Scientist: This site on a YbjN domain-containing protein from Lachnospiraceae sets greasy helical side chains beside a strand rich in charges. How does a nanobody suit both?

The target: MFTRKEDRLLKTLNDFYDYVTSQGIDKNAIYEETGEGFAVVSFPERGEKDCIYNIAIVFYENDNDVEIYVRKPIKDFDELTLLRKLNSLNCEYTDVTFLVDENMLTVKSHLLSQGKLENVLIKMVSDVQLAQTEFIKI

The starting nanobody: QVQLVESGGGLVQAGGSLRLSCAASGIRFSSVDMAWYRQDPGKQRALVARITFMGITYYDDSVKGRFTISRDNAKNTVHLQMNSLKPEDTAVYYCNAFDYDYEEDYWGQGTQVTVSS

Folding the sequences together gives this model.
């Protein structure tokens, strides 16, 4: 019997919190926001040169896909130079989008997770590492 | 008071292995990043390996494939498994904790690793 729409539609999110609990991770270090048809979890990530990134995962109600955002603040940049660099990166990498929005350098990806948290975590780690590799050069 | 206490250093022949351990107290271990740094005489501390509170790992290129960082949140410990050791791995190794709330690093006293040829 299908008991609740939210329980079925957000299984991968529930699996994420089960993972967090199983690893002894402090849930209070994870921010959650919910909206119509989705939930977002986010948490900080310290990278190289002491930059602090924000990692966000958007879980959609269909439970087949997620979006992953790895974001870093940027200041004192020439907009045209930055946009040309980001365009060059987008020509080089096919499975992510590089962008700047509201002074945040961002690696964005969309993943067909197929309800499997391990796919989400693998992609998240890859996106974080890519962001740290490329954004340190900017 | 935050305390980080390293152990497991020592003298080992090239090709050998060591396991460094760091016990943490006075800190909310489940919400901090842990790391190992090395220091050569007259140089700044350099990152060797980091494991975030979410379990994401980072390694210096010189140690990838040879070193493995891990953490045990139940015991408030972090470990560095050092395999295939080389003479250039000789250094003082420091345990580090990073607190996101205060954006502050905490350090242990260091443990000497010496790899003989």
């Amino acid at each position: 019997m299908f008991t609740r729409k939210e329980d079925r539609l957000l299984k991968t999110l529930n699996d994420f919190y089960d993972y967090v609990t199983s690893q002894g991770i402090d849930k209070n270090a994870i921010y959650e926001e919910t909206g119509e048809g989705f939930a977002v979890v986010s948490f900080p990530e310290r990278g190289e040169k002491d930059c602090i990134y924000n990692i966000a995962i958007v879980f959609y109600e269909n439970d087949n896909d997620v979006e992953i955002y790895v974001r870093k603040p940027i200041k004192d940049f020439d907009e045209l130079t930055l946009l040309r660099k980001l365009n060059s990166l987008n020509c080089e990498y096919t499975d992510v989008t590089f962008l700047v929005d509201e002074n945040m350098l961002t690696v964005k990806s969309h993943l067909l997770s197929q309800g499997k948290l391990e796919n989400v975590l693998i992609k998240m780690v890859s996106d974080v590492q890519l962001a740290q590799t490329e954004f340190i050069k900017i | 008071q935050v305390q980080l206490v390293e152990s497991g250093g020592g003298l080992v022949q090239a090709g050998g292995s060591l396991r460094l351990s760091c016990a943490a107290s006075g800190i909310r271990f489940s919400s901090v990043d842990m790391a190992w740094y090395r220091q050569d005489p007259g140089k700044q501390r350099a990152l060797v390996a980091r494991i975030t509170f979410m379990g994401i790992t980072y390694y210096d290129d010189s140690v990838k494939g040879r070193f493995t960082i891990s953490r045990d949140n139940a015991k408030n410990t972090v470990h560095l498994q050092m395999n295939s050791l080389k003479p250039e791995d000789t250094a003082v190794y420091y345990c580090n904790a990073f607190d996101y709330d205060y954006e502050e690093d905490y350090w242990g006293q260091g443990t000497q690793v010496t790899v003989s040829s």

Colleague: It has to bury hydrocarbon without stranding polar groups away from water. All structures and outcomes here are computed predictions, not assay results. Numbering runs sequentially along each chain, with no antibody scheme, and mutations are always in the binder.

Scientist: Where does R28Y/I56H/F98Q land relative to the starting design?

Colleague: Far below it, in the prediction. R28 in CDR1 forms a salt bridge with target D26, I56 in CDR2 touches target E45, and F98 in CDR3 lies against target R46 and I52. The variant has no reliable pose. Losing the charge or either nonpolar side chain could be responsible.

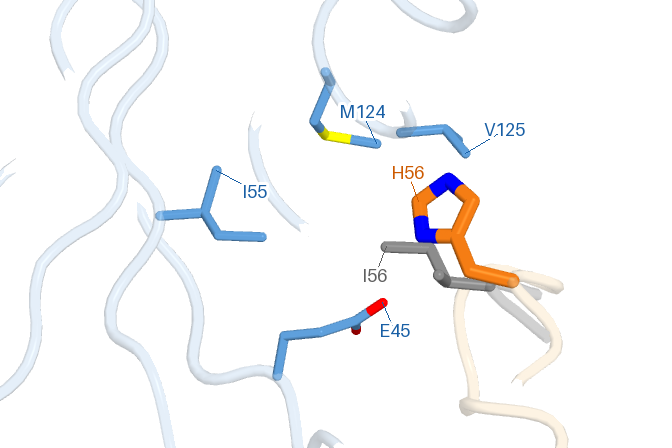
I56H near target E45, I55, M124 and V125, with the old side chain gray, the new one orange and target residues blue. Dashes in these pictures mark polar contacts in a single prediction; the text goes by what most predictions agree on, which may be fewer bonds.

Scientist: Does S31E/M54V/Y58L hurt or help binding?

Colleague: It is predicted to hurt badly, leaving the placement uncertain. S31 touches target D26, where glutamate might be repelled. M54 reaches target F16, I25, I30 and F43, perhaps too far for valine. Y58 hydrogen-bonds to target E45 and Q132, which leucine cannot do. These effects can't be separated here.

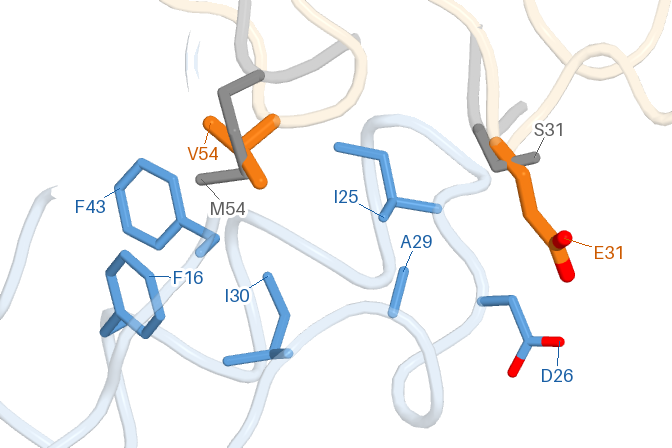
M54V and S31E with target F16, I25, D26, A29, I30 and F43.

Scientist: How does F53L affect recognition of the target?

Colleague: Predicted recognition suffers greatly. F53 in CDR2 rests among target I25, A29, F43 and P44, and with leucine no dependable complex emerges. Both are hydrophobic, so the ring's size and flat shape probably matter.

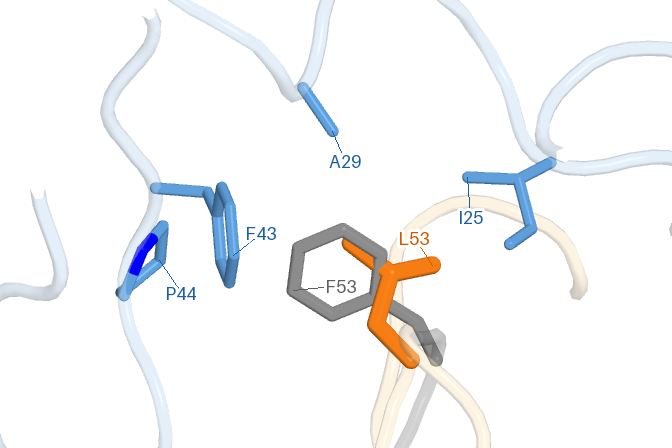
F53L with target I25, A29, F43 and P44.

Scientist: Where does S30N/Y100G rank?

Colleague: Far below the starting design, as modelled, with no trustworthy pose. S30 touches target I25 and shares a backbone hydrogen bond with D26. Y100 covers target P44, E45, R46 and I52 and bonds to the R46 backbone. Asparagine might crowd CDR1, or glycine might leave a gap under CDR3.

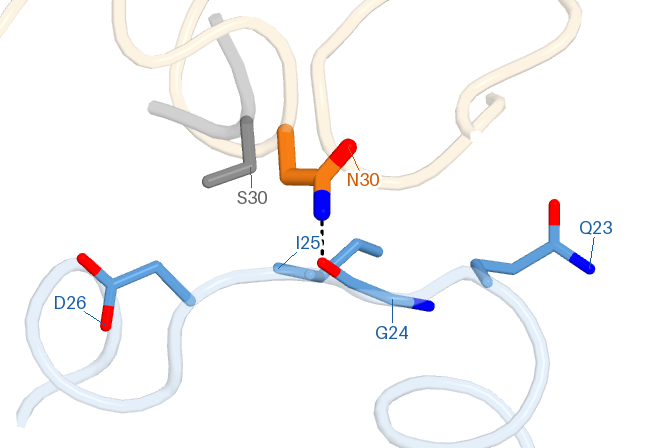
S30N with target Q23, G24, I25 and D26.

Scientist: Is M54F/F98Y/Y100H a help or a hindrance?

Colleague: A predicted help, so it becomes the incumbent. F54 keeps methionine's partners and adds target Y19, V20, L121 and M124, suggesting that the ring fills a hydrophobic pocket more completely. Y98 stays against target R46 and I52. H100 keeps target P44 and E45 but gives up the bond to the R46 backbone, which binder D33 now engages. Binder I56 gains target V128, while E103 leaves target I52. The credit belongs to the mutations as a set.

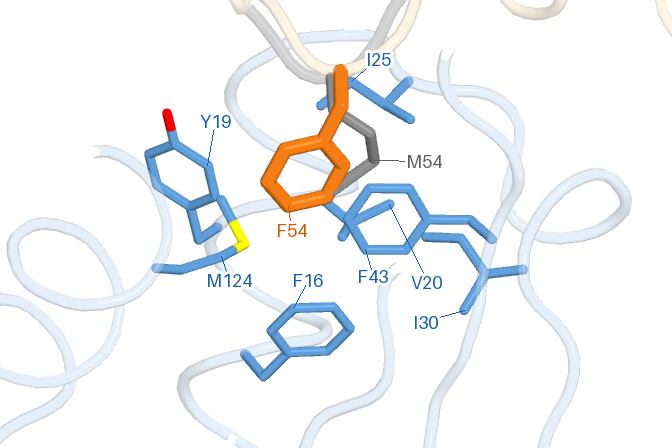
M54F with target F16, Y19, V20, I25, I30, F43 and M124.

Scientist: What does Y98G do to recognition?

Colleague: It suffers sharply in the model. Tyrosine lies across target R46 and I52, whereas glycine only grazes R46. Binder D33 and Y58 also lose hydrogen bonds to target R46 and Q132, and I56 leaves target V128. The ring seems to brace the interface well beyond its own neighbors.

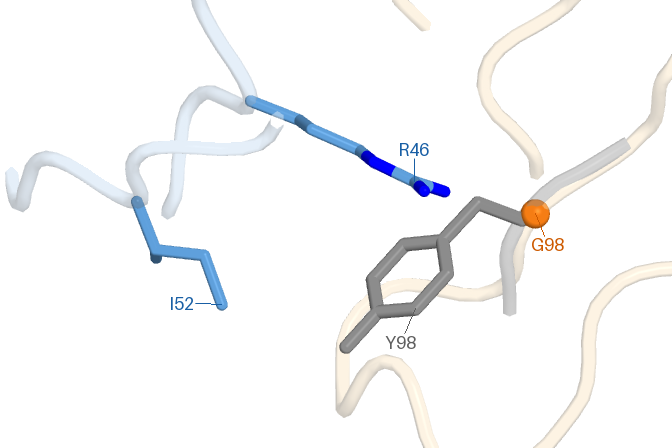
Y98G with target R46 and I52.

Scientist: Where does S31N/I56G/Y98M stand against the incumbent?

Colleague: It is predicted far below, with no settled orientation. The mutations enlarge the residue beside target D26, remove the side chain touching target E45 and V128, and put a flexible chain in place of the ring on target R46 and I52. Any of them could contribute.

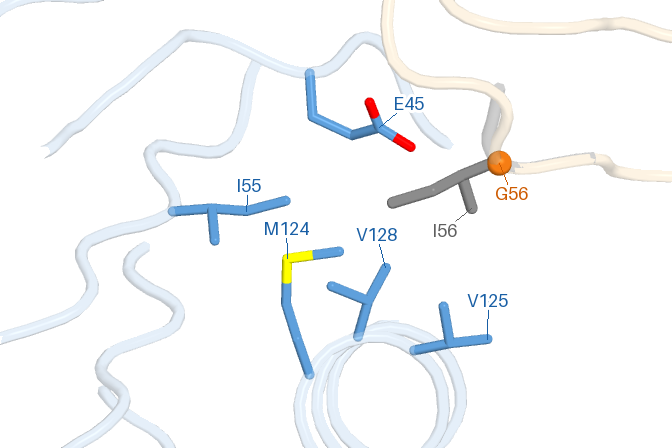
I56G, laid onto the earlier design's pose, with target E45, I55, M124, V125 and V128.

Scientist: Does R50F/F54H/D105Y help or hurt?

Colleague: It hurts expected binding severely, and no credible pose remains. Binder R50, despite a like charge nearby at target R46, forms a salt bridge with target D50 and bonds to the G47 backbone. Binder D105 pairs with target R46. The variant removes both charges and puts a polar ring in the greasy pocket, so there are several suspects.

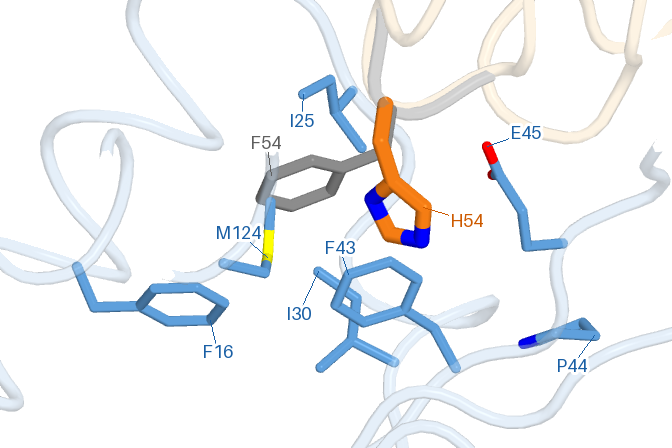
F54H, laid onto the earlier design's pose, with target F16, I25, I30, F43, P44, E45 and M124.

Scientist: How well is the target recognized with S31A/Y58L?

Colleague: Predicted recognition improves, and this becomes the incumbent. A31 touches target D26 as serine does. L58 gives up tyrosine's hydrogen bonds to target E45 and Q132, stays against G47 and Q132, and gains E48. Binder T52 also loses its bond to E45. Exposed hydrogen bonds compete with water and may be worth little here, but the contacts don't show which mutation brings the gain.

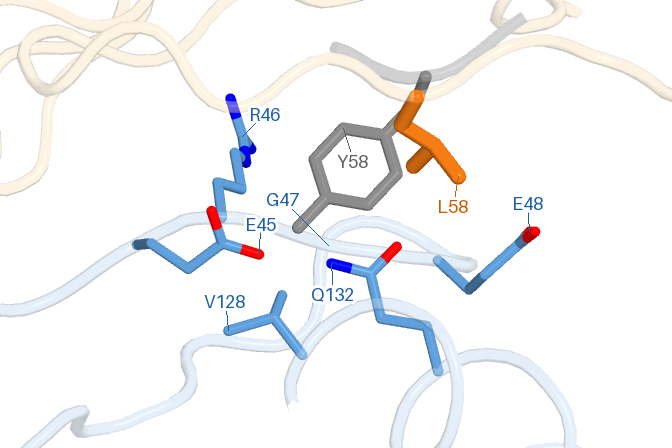
Y58L with target E45, R46, G47, E48, V128 and Q132.

Scientist: Where does H100Y fall?

Colleague: Far below the incumbent, by prediction. Tyrosine keeps target P44 and I52, trades E45 for R46, and bonds to the R46 backbone. Binder T52 regains its bond to E45. However, binder D33 loses the R46 backbone, framework Y37 loses its bond to target D50, and L58 leaves target Q132. The larger ring may displace D33 and unsettle the surrounding network.

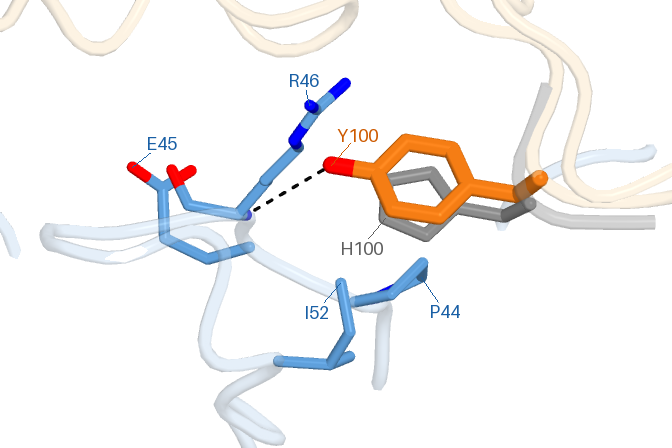
H100Y with target P44, E45, R46 and I52.

Scientist: Does S30G hurt or help?

Colleague: It helps predicted binding and joins the incumbent. Glycine keeps the backbone hydrogen bond to target D26 but loses serine's other contact with it. Binder F54 also leaves target I30, and L58 leaves target Q132. Those losses don't explain a gain, though glycine may let CDR1 bend with less strain.

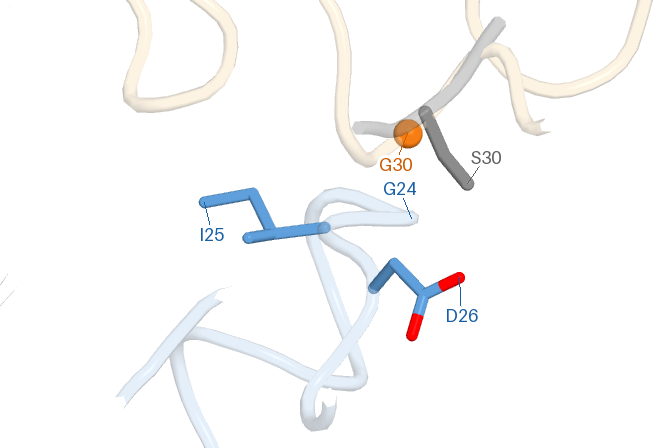
S30G with target G24, I25 and D26.

Scientist: What happens to recognition with G30S/F54L?

Colleague: Modelled recognition suffers heavily, with no convincing pose. Serine beside target D26 merely restores the previous incumbent, which does dock, so the collapse points to F54L. Leucine probably cannot fill the space phenylalanine occupies among target F16, Y19, V20, I25, F43, L121 and M124.

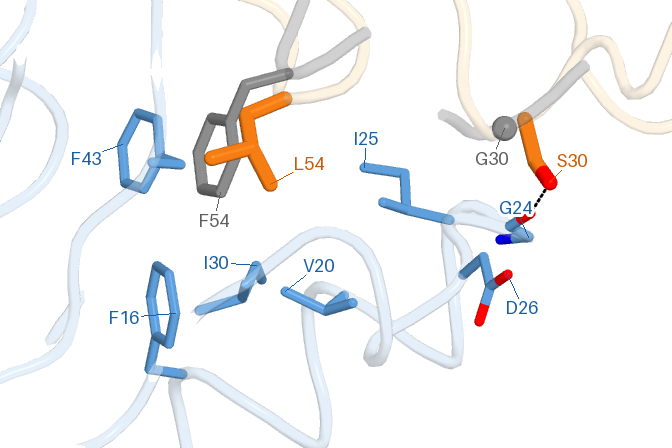
F54L and G30S with target F16, V20, G24, I25, D26, I30 and F43.

Scientist: Where does D33Y/N96Q land?

Colleague: Far below the incumbent in the prediction. Y33 trades aspartate's bond to the target R46 backbone for backbone bonds to P44 and E45, and leans on that stretch. Position 96 only brushes R46 either way. Binder I56 gains target V125 and D101 bonds to target Y31, but binder Y37, F53 and F54 lose target D50, P44 and V20, respectively. The added bulk may shift the binder off its anchors.

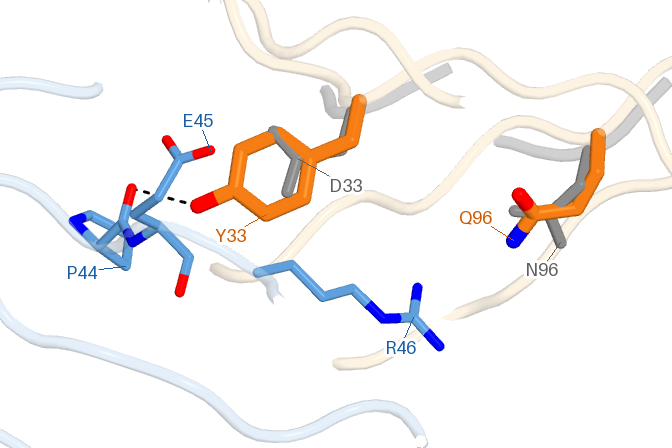
D33Y and N96Q with target P44, E45 and R46.

Scientist: Is binding helped or hurt by I56P/L58G/H100R?

Colleague: It is expected to be badly hurt, and the binder finds no clear seat. I56 touches target V128, L58 touches target G47 and E48, and H100 lies on target P44, E45 and I52. Proline and glycine could distort CDR2, while arginine brings a long, charged chain near target R46.

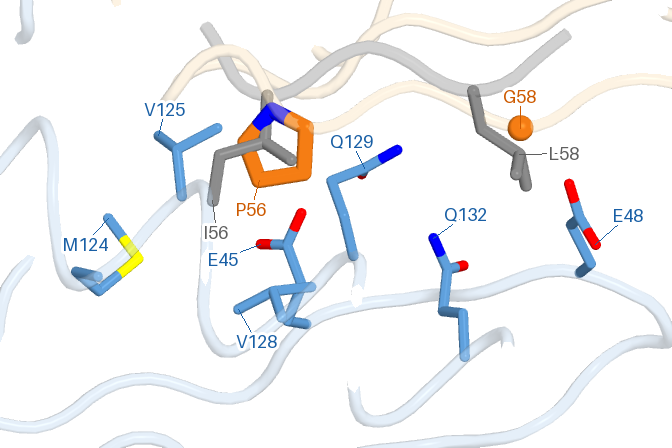
I56P and L58G with target E45, E48, M124, V125, V128, Q129 and Q132.

Scientist: How does recognition respond to A31T/R50Y/D105M?

Colleague: It suffers greatly in the model, leaving the complex poorly defined. Threonine adds a branch beside target D26, and the other mutations remove the salt bridges to target D50 and R46. That echoes R50F/F54H/D105Y, this time with F54 intact, though neither bridge is tested alone.

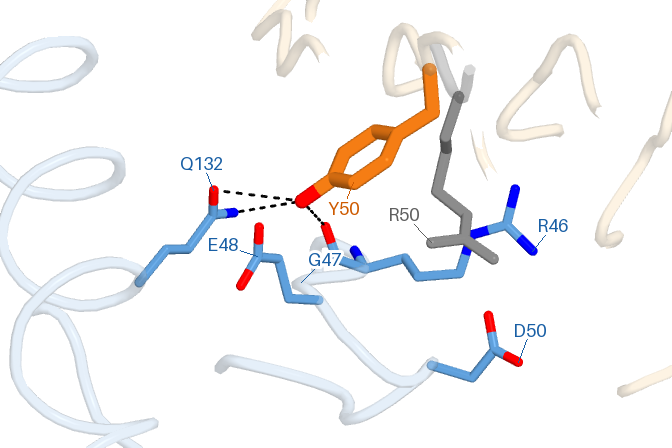
R50Y with target R46, G47, E48, D50 and Q132.

Scientist: Where does F53V sit relative to the incumbent?

Colleague: Below it, as predicted. Valine keeps target I25 but loses A29, F43 and P44. Neighboring F54 regains target I30 while losing Y19 and L121. As with leucine, an aliphatic chain seems unable to replace this ring, which may also help position F54.

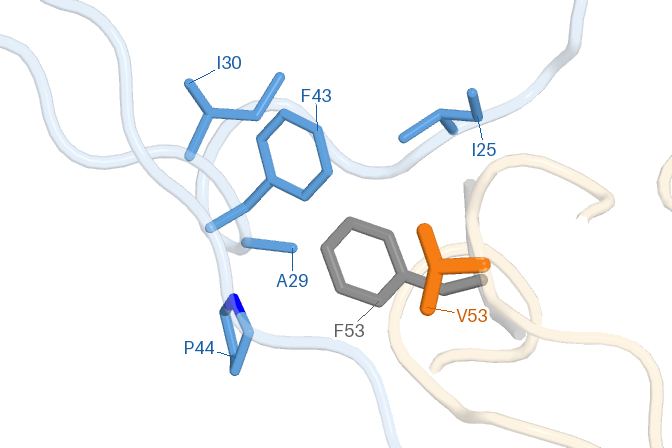
F53V with target I25, A29, I30, F43 and P44.

Scientist: Does T52D/I56V/D105R help or hurt?

Colleague: It hurts predicted binding greatly, and no reliable pose results. Binder T52 touches target E45 and D105 pairs with target R46, so both replacements would bring like charges together. Valine also shortens the reach toward target V128. Repulsion is a plausible cause, but it isn't isolated.

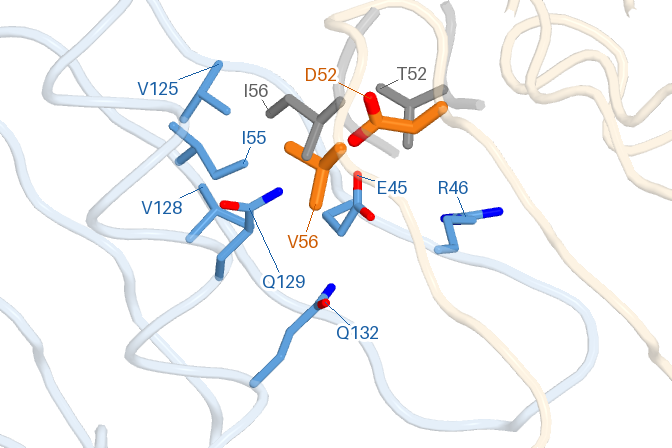
I56V and T52D with target E45, R46, I55, V125, V128, Q129 and Q132.

Scientist: What is the effect of D101P on recognition?

Colleague: Computed recognition suffers sharply. D101 only skims target Y31, and proline makes no consistent contact. So small a loss doesn't explain the result. Proline may force CDR3 into a shape that misplaces Y98 and H100.

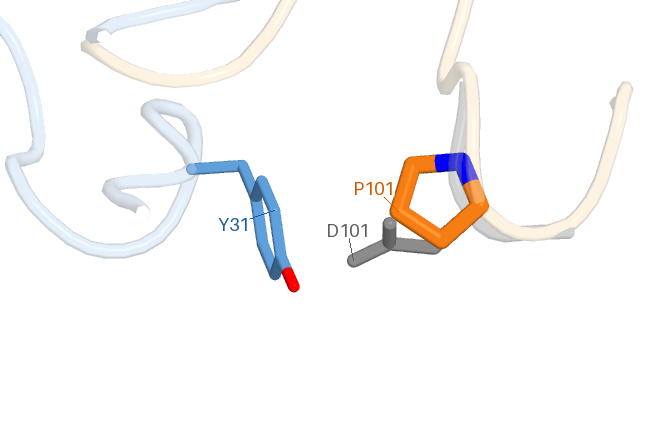
D101P with target Y31.

Scientist: Which design is best overall?

Colleague: The one carrying S30G/S31A/M54F/Y58L/F98Y/Y100H. It is predicted to bind far better than the start, and its modelled interface is confident.

Its sequence: QVQLVESGGGLVQAGGSLRLSCAASGIRFGAVDMAWYRQDPGKQRALVARITFFGITLYDDSVKGRFTISRDNAKNTVHLQMNSLKPEDTAVYYCNAYDHDYEEDYWGQGTQVTVSS

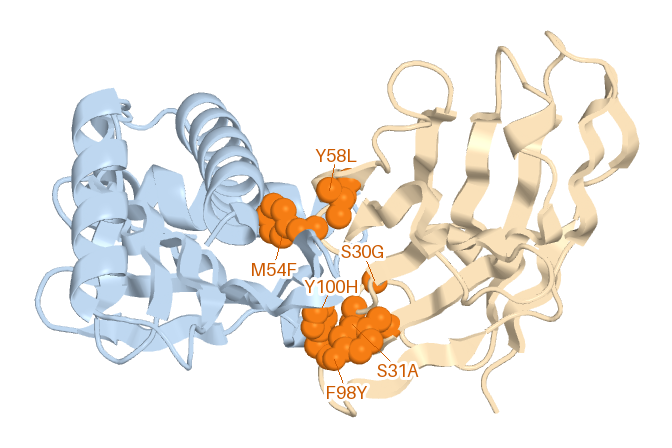
The final complex, with the target pale blue, the binder pale orange and side chains that differ from the start as orange spheres.

Scientist: So what does this target want from a binder?

Colleague: The predictions favor adjacent phenylalanines in CDR2: F53 against target I25, A29, F43 and P44, and F54 in the pocket bounded by target F16, Y19, V20, L121 and M124. Nonpolar I56 and L58 sit alongside. In CDR3 they favor a ring at 98 over target R46 and I52, and histidine over tyrosine at 100. Beside target D26, they favor glycine at 30 and accept alanine at 31.

The best design also pairs binder R28, R50 and D105 with target D26, D50 and R46, respectively, and bonds binder D33 to the R46 backbone, although the evidence for these comes mostly from combined mutations. The predictions argue against aliphatic substitutes for the CDR2 rings, glycine at 98 and proline at 101 and, less certainly, against bulk at 33 or like charges facing target E45 and R46.